# Mutations in a minibinder against a Janthinobacterium PFL_4709 family protein

The target is an integrating conjugative element protein of the PFL_4709 family, from Janthinobacterium.

Target sequence: MMTNSLIAVLFAAATSTLVVPGTQLTNTQPANVAIEGPSIGTGSVRPVETVEVFSNSAIYLTNIRDARVFVLDAMEVLDSELSAGLPANEPEALAILRQRLHALGATALARRTKPAAEGIVQAARYGVDRIPAVVINGEAVIYGVTDIDVARSIFQRSHLQ

Starting binder sequence: SIDNVEDIFGIAQREDPDEKEWFKMLIRFLLERRLEPFRPGATPEDRRRVFRQGQRDLVAYVASQ

All structures and binding effects described here are inferred by computation, and none has been measured.

1. The first mutant changes Leu30 to Met in the binder's first helix, where the leucine rests against target Leu82. This mutation is predicted to weaken binding greatly, so the starting sequence remains the best design so far. The mutant cannot be placed reliably on the target, which leaves its contacts unknown. Both side chains are hydrophobic, so the site may need the branched shape of leucine.

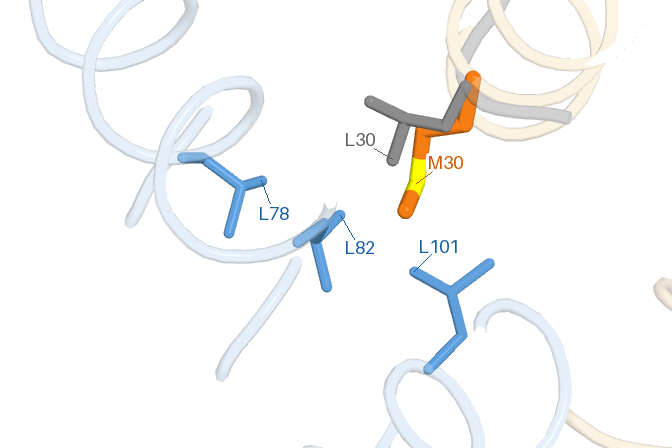
Leu30 to Met, overlaid on the earlier design's pose, with the old side chain in gray, the new one in orange and target Leu78, Leu82 and Leu101 in blue. Here and below, any dashes link polar atoms that lie close in one sampled model; a bond that most other predictions lack is treated as absent in the text.

2. In the binder's second helix, Ala63 to Arg replaces a methyl group that touches target Val121. Owing to this mutation, the modelled complex weakens, and alanine stays. No dependable bound structure emerges, but a long, charged side chain is plausibly a poor partner for a small hydrophobic contact.

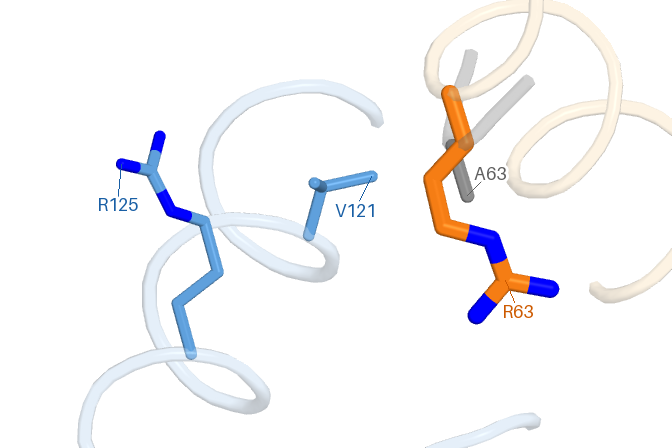
Binder Ala63 to Arg, with target Val121 and Arg125.

3. Leu58 to Trp enlarges a second-helix residue that only grazes target Met75 and Ala117. The prediction is a far poorer binder than the best design so far, and the mutation is dropped. How this mutant would sit is uncertain. One possibility is that the gap beside the target is too narrow for an indole ring.

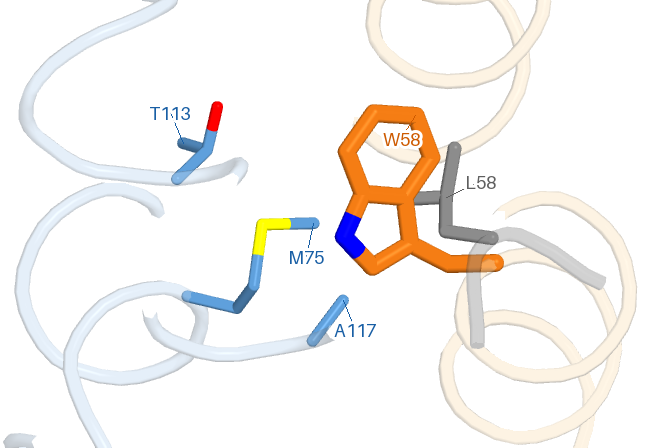
Binder Leu58 to Trp, with target Met75, Thr113 and Ala117.

4. Phe9 to Ala removes a ring from a binder loop, where it lies against target Leu101 and His102. For the binder carrying this mutation, predicted association is favored over the best design so far, and Ala9 is carried forward. The alanine touches target Gly105 and forms a backbone-to-backbone hydrogen bond with target Ala106. Binder Ile8 also reaches target Leu101, and binder Arg14 hydrogen-bonds to target Thr107. The ring may have kept the loop from settling into this arrangement.

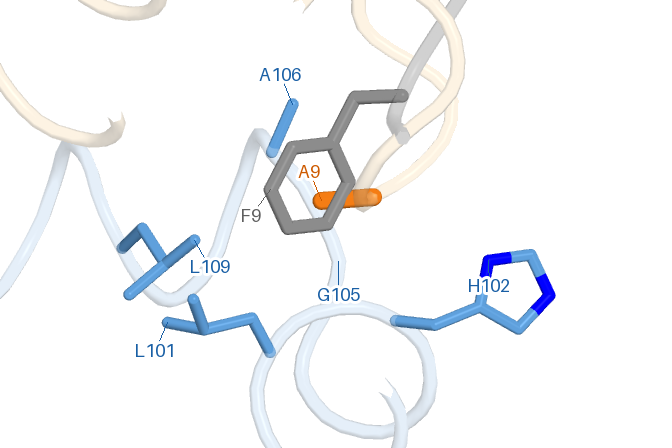
Binder Phe9 to Ala, with target Leu101, His102, Gly105, Ala106 and Leu109.

5. Arg34 to Ala shortens a first-helix residue that leans on target Leu97. If we introduce it, we see tighter predicted binding, and Ala34 is kept. Alanine preserves the contact with that leucine, while binder Leu30 gains target Leu78 and binder Val62 loses target Val121. Removing a long, positively charged side chain probably lets the helix fit this hydrophobic surface better.

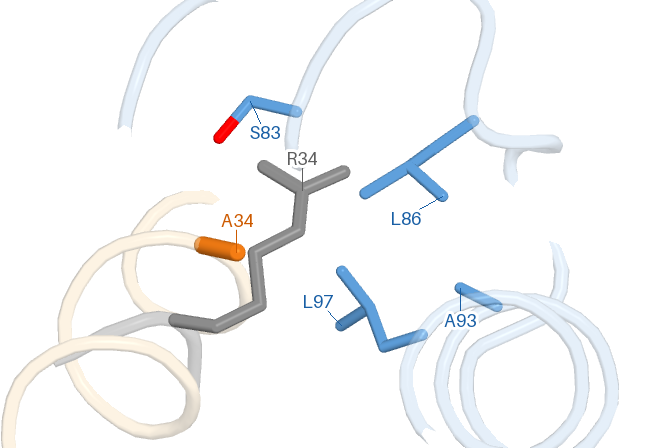
Binder Arg34 to Ala, with target Ser83, Leu86, Ala93 and Leu97.

6. Leu58 to Val returns to the second helix, where the leucine now sits against target Met75. This mutation sharply weakens computed binding, so leucine stays. Valine still touches the methionine, but binder Trp22 loses its hydrogen bond to target Thr113. Since both a larger and a smaller residue fare badly here, leucine may set the spacing that neighboring contacts need. Valine is also less suited to a helix.

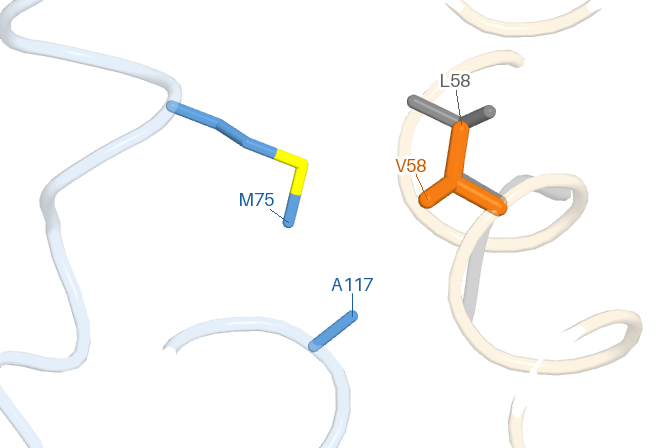
Binder Leu58 to Val, with target Met75 and Ala117.

7. In the first helix, Phe23 to Leu replaces a ring that contacts target Ala106 and Ala110. Owing to the mutation, the complex is predicted to strengthen, and this mutant becomes the best design so far. Leucine touches the same alanines, and binder Ile27 now meets target Leu109. A smaller hydrophobic side chain seems to cover the patch while letting the next helical turn approach.

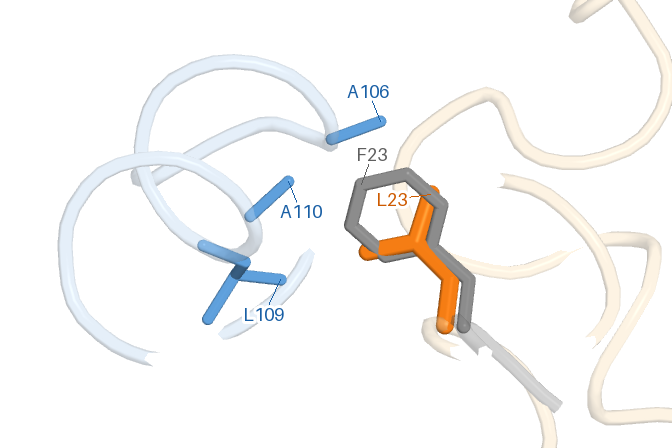
Binder Phe23 to Leu, with target Ala106, Leu109 and Ala110.

8. Arg56 to Ala removes a charge from the second helix, at a position with no lasting target contact. The resulting binder is expected to be on par with the best design so far, and it is not adopted. Alanine makes no persistent contact either, which suggests that this side chain contributes little to the interface.

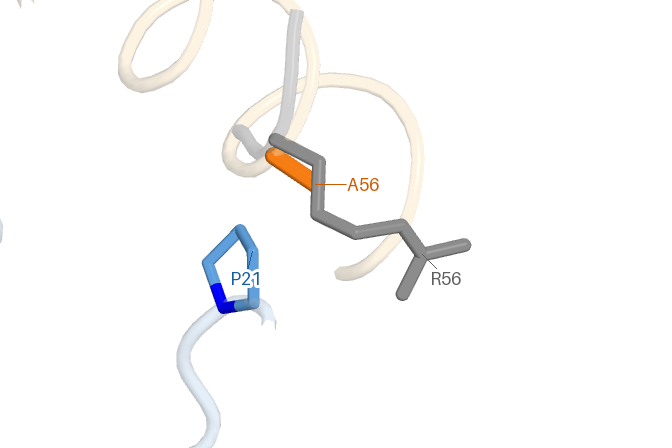
Binder Arg56 to Ala, with target Pro21.

9. Leu30 to Arg puts a charge on the first helix, where leucine now contacts target Leu78 and Leu82. For this mutant, modelled association is strongly disfavored relative to the best design so far, and leucine is retained. The binder shifts, with arginine lying against target Asp79 and Leu82, and binder Leu35 loses target Leu97. Together with the methionine result, this suggests that the site needs both the hydrophobicity and the shape of leucine.

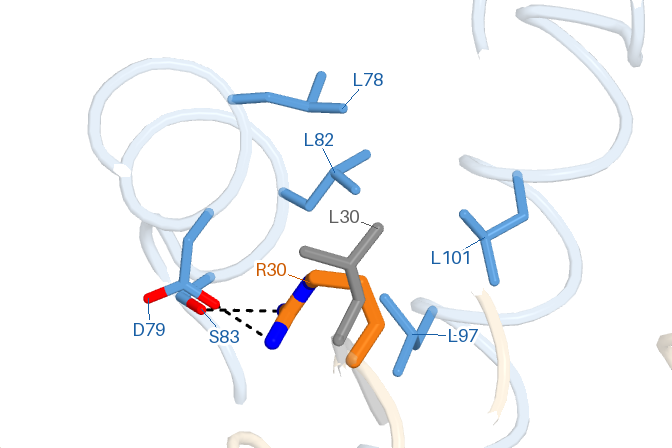
Binder Leu30 to Arg, with target Leu78, Asp79, Leu82, Ser83, Leu97 and Leu101.

10. Ala9 to Ile enlarges the loop residue that touches target Gly105 and hydrogen-bonds to the backbone of target Ala106. If we introduce it, predicted binding holds steady, and alanine stays. Isoleucine trades those interactions for packing against target Leu101 and Ala106, while binder Ile27 loses target Leu109. The gains and losses may cancel, so the loop appears to accept an aliphatic side chain more readily than the original ring.

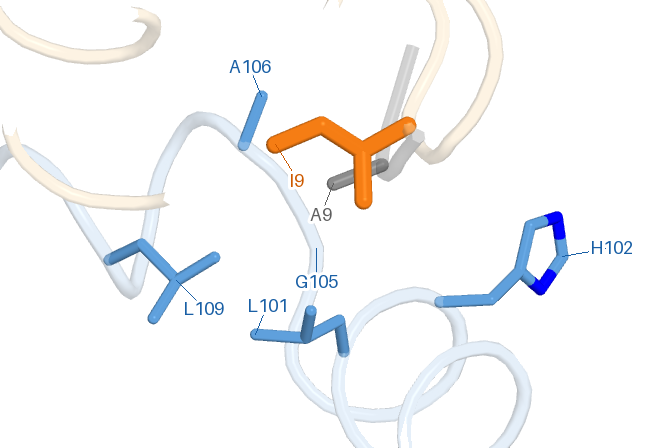
Binder Ala9 to Ile, with target Leu101, His102, Gly105, Ala106 and Leu109.

11. Trp22 to Glu replaces a first-helix residue that hydrogen-bonds to target Thr113 and spreads across target Thr113, Lys114 and Ala117. The mutation is predicted to weaken binding severely, and it is discarded. Glutamate touches target Lys114 and forms a salt bridge with it. Elsewhere, binder Arg47 gains a salt bridge to target Asp79 and a hydrogen bond to target Ser83. These polar contacts apparently cannot replace the broad surface and hydrogen-bond donor of the indole.

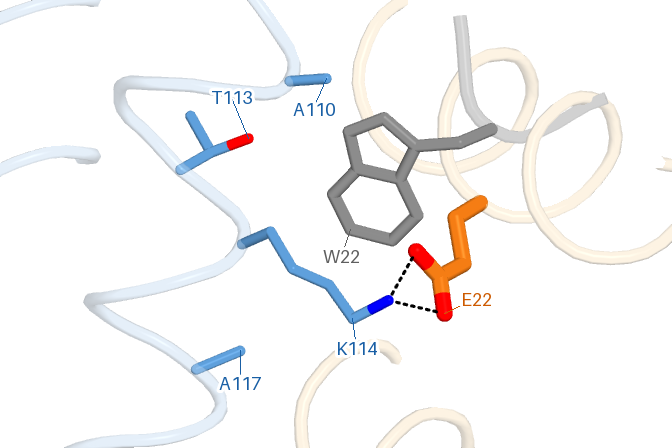
Binder Trp22 to Glu, with target Ala110, Thr113, Lys114 and Ala117.

12. Arg33 to Val alters a first-helix residue that lies against target Asp79 and forms a salt bridge with it. Owing to this mutation, the computed complex strengthens, and Val33 joins the best design so far. Valine only brushes the aspartate, but binder Arg47 takes over the salt bridge and hydrogen-bonds to target Ser83. Binder Trp22 also gains target Met75. The two arginines may have competed for one partner, with Arg47 better placed to use it.

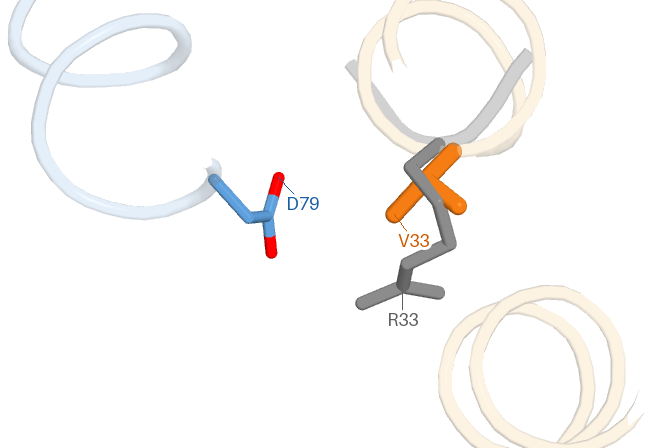
Binder Arg33 to Val, with target Asp79.

13. Leu26 to Asn puts a polar group in the first helix, where leucine touches target Leu109 and Thr113. The prediction is a binder about equal to the best design so far, so leucine stays. Asparagine keeps only the threonine contact, while binder Leu23 picks up target Leu109. This neighbor may make up for the lost hydrophobic packing.

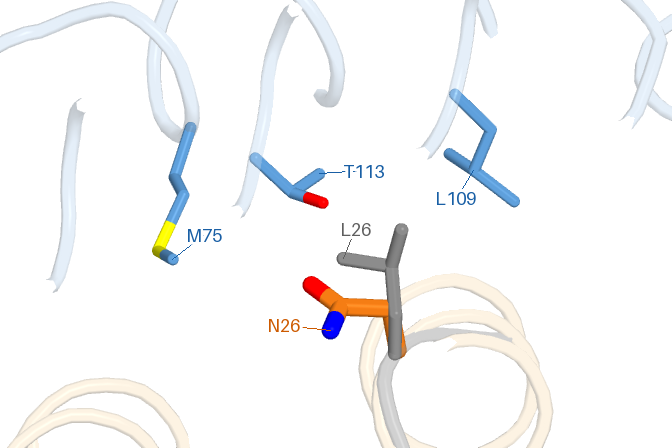
Binder Leu26 to Asn, with target Met75, Leu109 and Thr113.

14. Arg56 to Ala is now made in the binder containing Val33, where this second-helix arginine still lacks a stable target partner. For this mutant, predicted association is on par with the best design so far, which is unchanged. Alanine finds no regular partner either. Binder Phe29 gains a contact with target Met75, apparently to little effect.

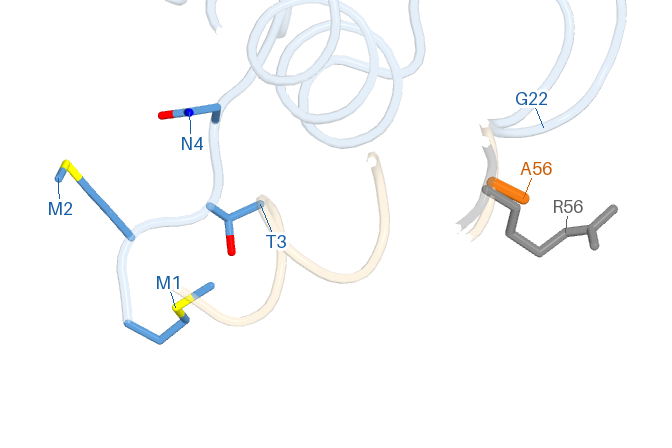
Binder Arg56 to Ala, with target Met1, Met2, Thr3, Asn4 and Gly22.

15. Arg56 to Lys keeps the positive charge at the same position, where arginine has no firm hold on the target. If we introduce it, we see essentially unchanged binding in the model, and arginine stays. Lysine likewise forms no lasting contact. Similar results for arginine, alanine and lysine suggest that neither charge nor length matters much here.

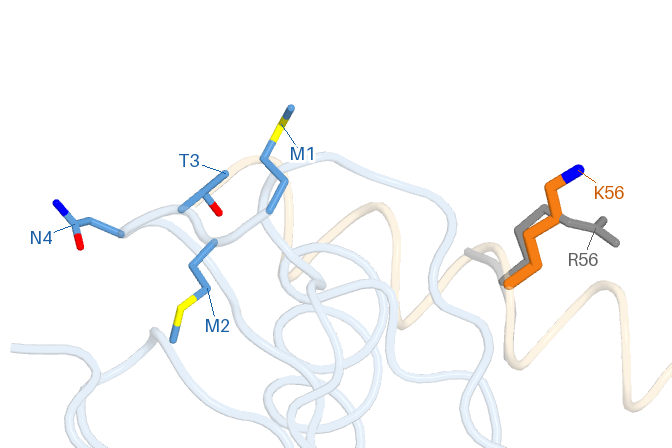
Binder Arg56 to Lys, with target Met1, Met2, Thr3 and Asn4.

16. Phe38 to Ser removes a first-helix ring that rests on target Ala88, Glu90 and Ala93. It has no appreciable effect on predicted binding and is not carried forward. Serine hydrogen-bonds to the backbone of target Ala88 and still touches target Glu90. Binder Leu23, Leu31 and Leu35 gain contacts with target Leu109, Leu94 and Ala93, respectively. Together, these interactions may offset the loss of the ring.

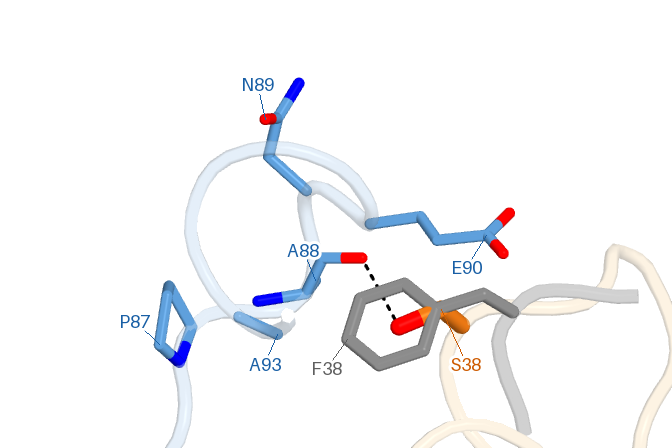
Binder Phe38 to Ser, with target Pro87, Ala88, Asn89, Glu90 and Ala93.

17. Ala34 to Glu adds a negative charge to the first helix, where alanine touches target Leu97. With this mutation, the complex is expected to hold together as before, and alanine is retained. Glutamate packs against target Leu82, Ser83 and Leu97 but comes close to the like charge of target Asp79. Binder Arg47 loses its hydrogen bond to target Ser83, and binder Leu23 gains target Leu109. Added packing plausibly balances the polar costs, so small size is not strictly required.

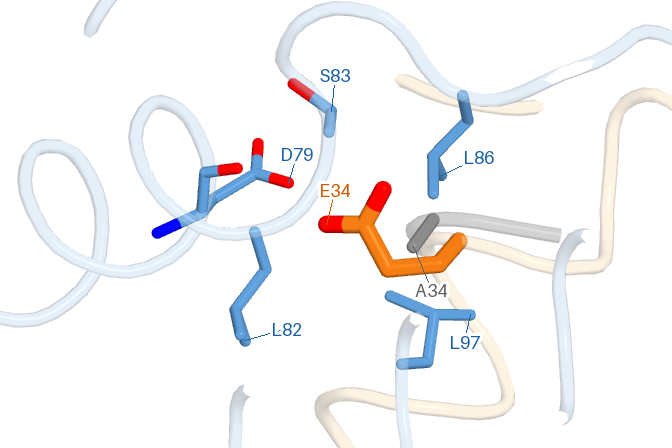
Binder Ala34 to Glu, with target Asp79, Leu82, Ser83, Leu86 and Leu97.

18. Phe38 to Leu puts an aliphatic side chain in place of the first-helix ring that contacts target Ala88, Glu90 and Ala93. This mutant is predicted to bind about as well as the best design so far, so phenylalanine stays. Leucine keeps target Ala88 and Glu90, and binder Leu31 gains target Leu94. As with serine, adjustments nearby seem to compensate for a smaller residue.

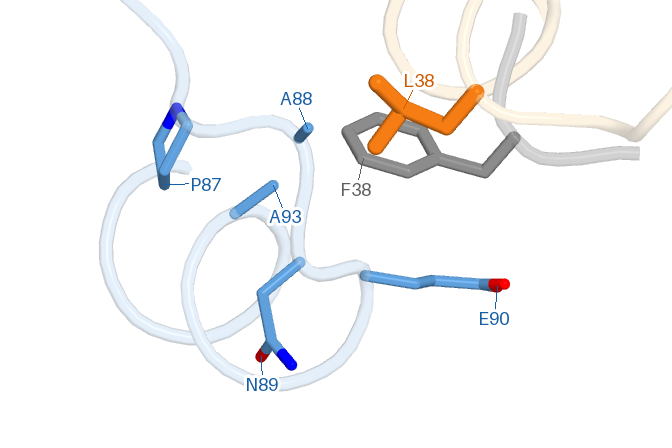
Binder Phe38 to Leu, with target Pro87, Ala88, Asn89, Glu90 and Ala93.

The best design overall is mutant 12, which combines Phe9 to Ala, Phe23 to Leu, Arg33 to Val and Arg34 to Ala. It is predicted to bind far better than the starting design, and its interface is modelled with confidence.

Final binder sequence: SIDNVEDIAGIAQREDPDEKEWLKMLIRFLLEVALEPFRPGATPEDRRRVFRQGQRDLVAYVASQ

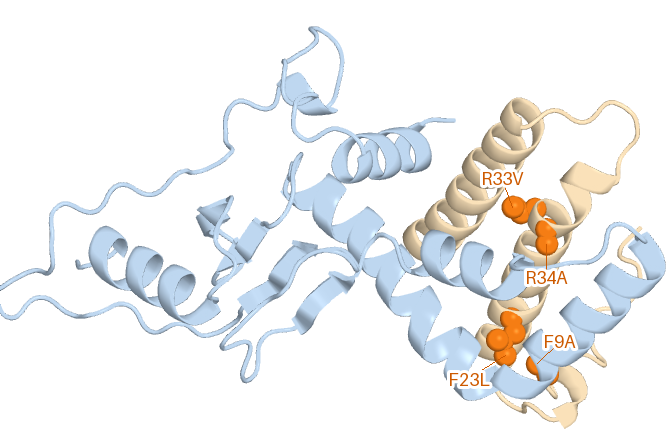
The final complex, with the target in pale blue, the binder in pale orange and the side chains that differ from the start as orange spheres.

Against this target, the predictions favor a largely hydrophobic face built from two helices. The clearest requirements are binder Trp22, whose ring spans target Met75, Ala110, Thr113, Lys114 and Ala117 and hydrogen-bonds to the threonine; binder Leu30, against target Leu78 and Leu82; and binder Leu58, against target Met75. At both leucines, even the hydrophobic replacements tried carry a large predicted cost.

Around this core, the predictions favor modest side chains on the binder: alanine or isoleucine at position 9, leucine at 23, and alanine at 34 and 63, with glutamate also tolerated at 34. Valine is favored at 33, where it appears to leave target Asp79 free for binder Arg47. Binder positions 26, 38 and 56 accept the substitutions tried. The choices to avoid, according to the predictions, are phenylalanine at 9 or 23, glutamate at 22, methionine at 30, valine or tryptophan at 58, and arginine at 30, 33, 34 or 63.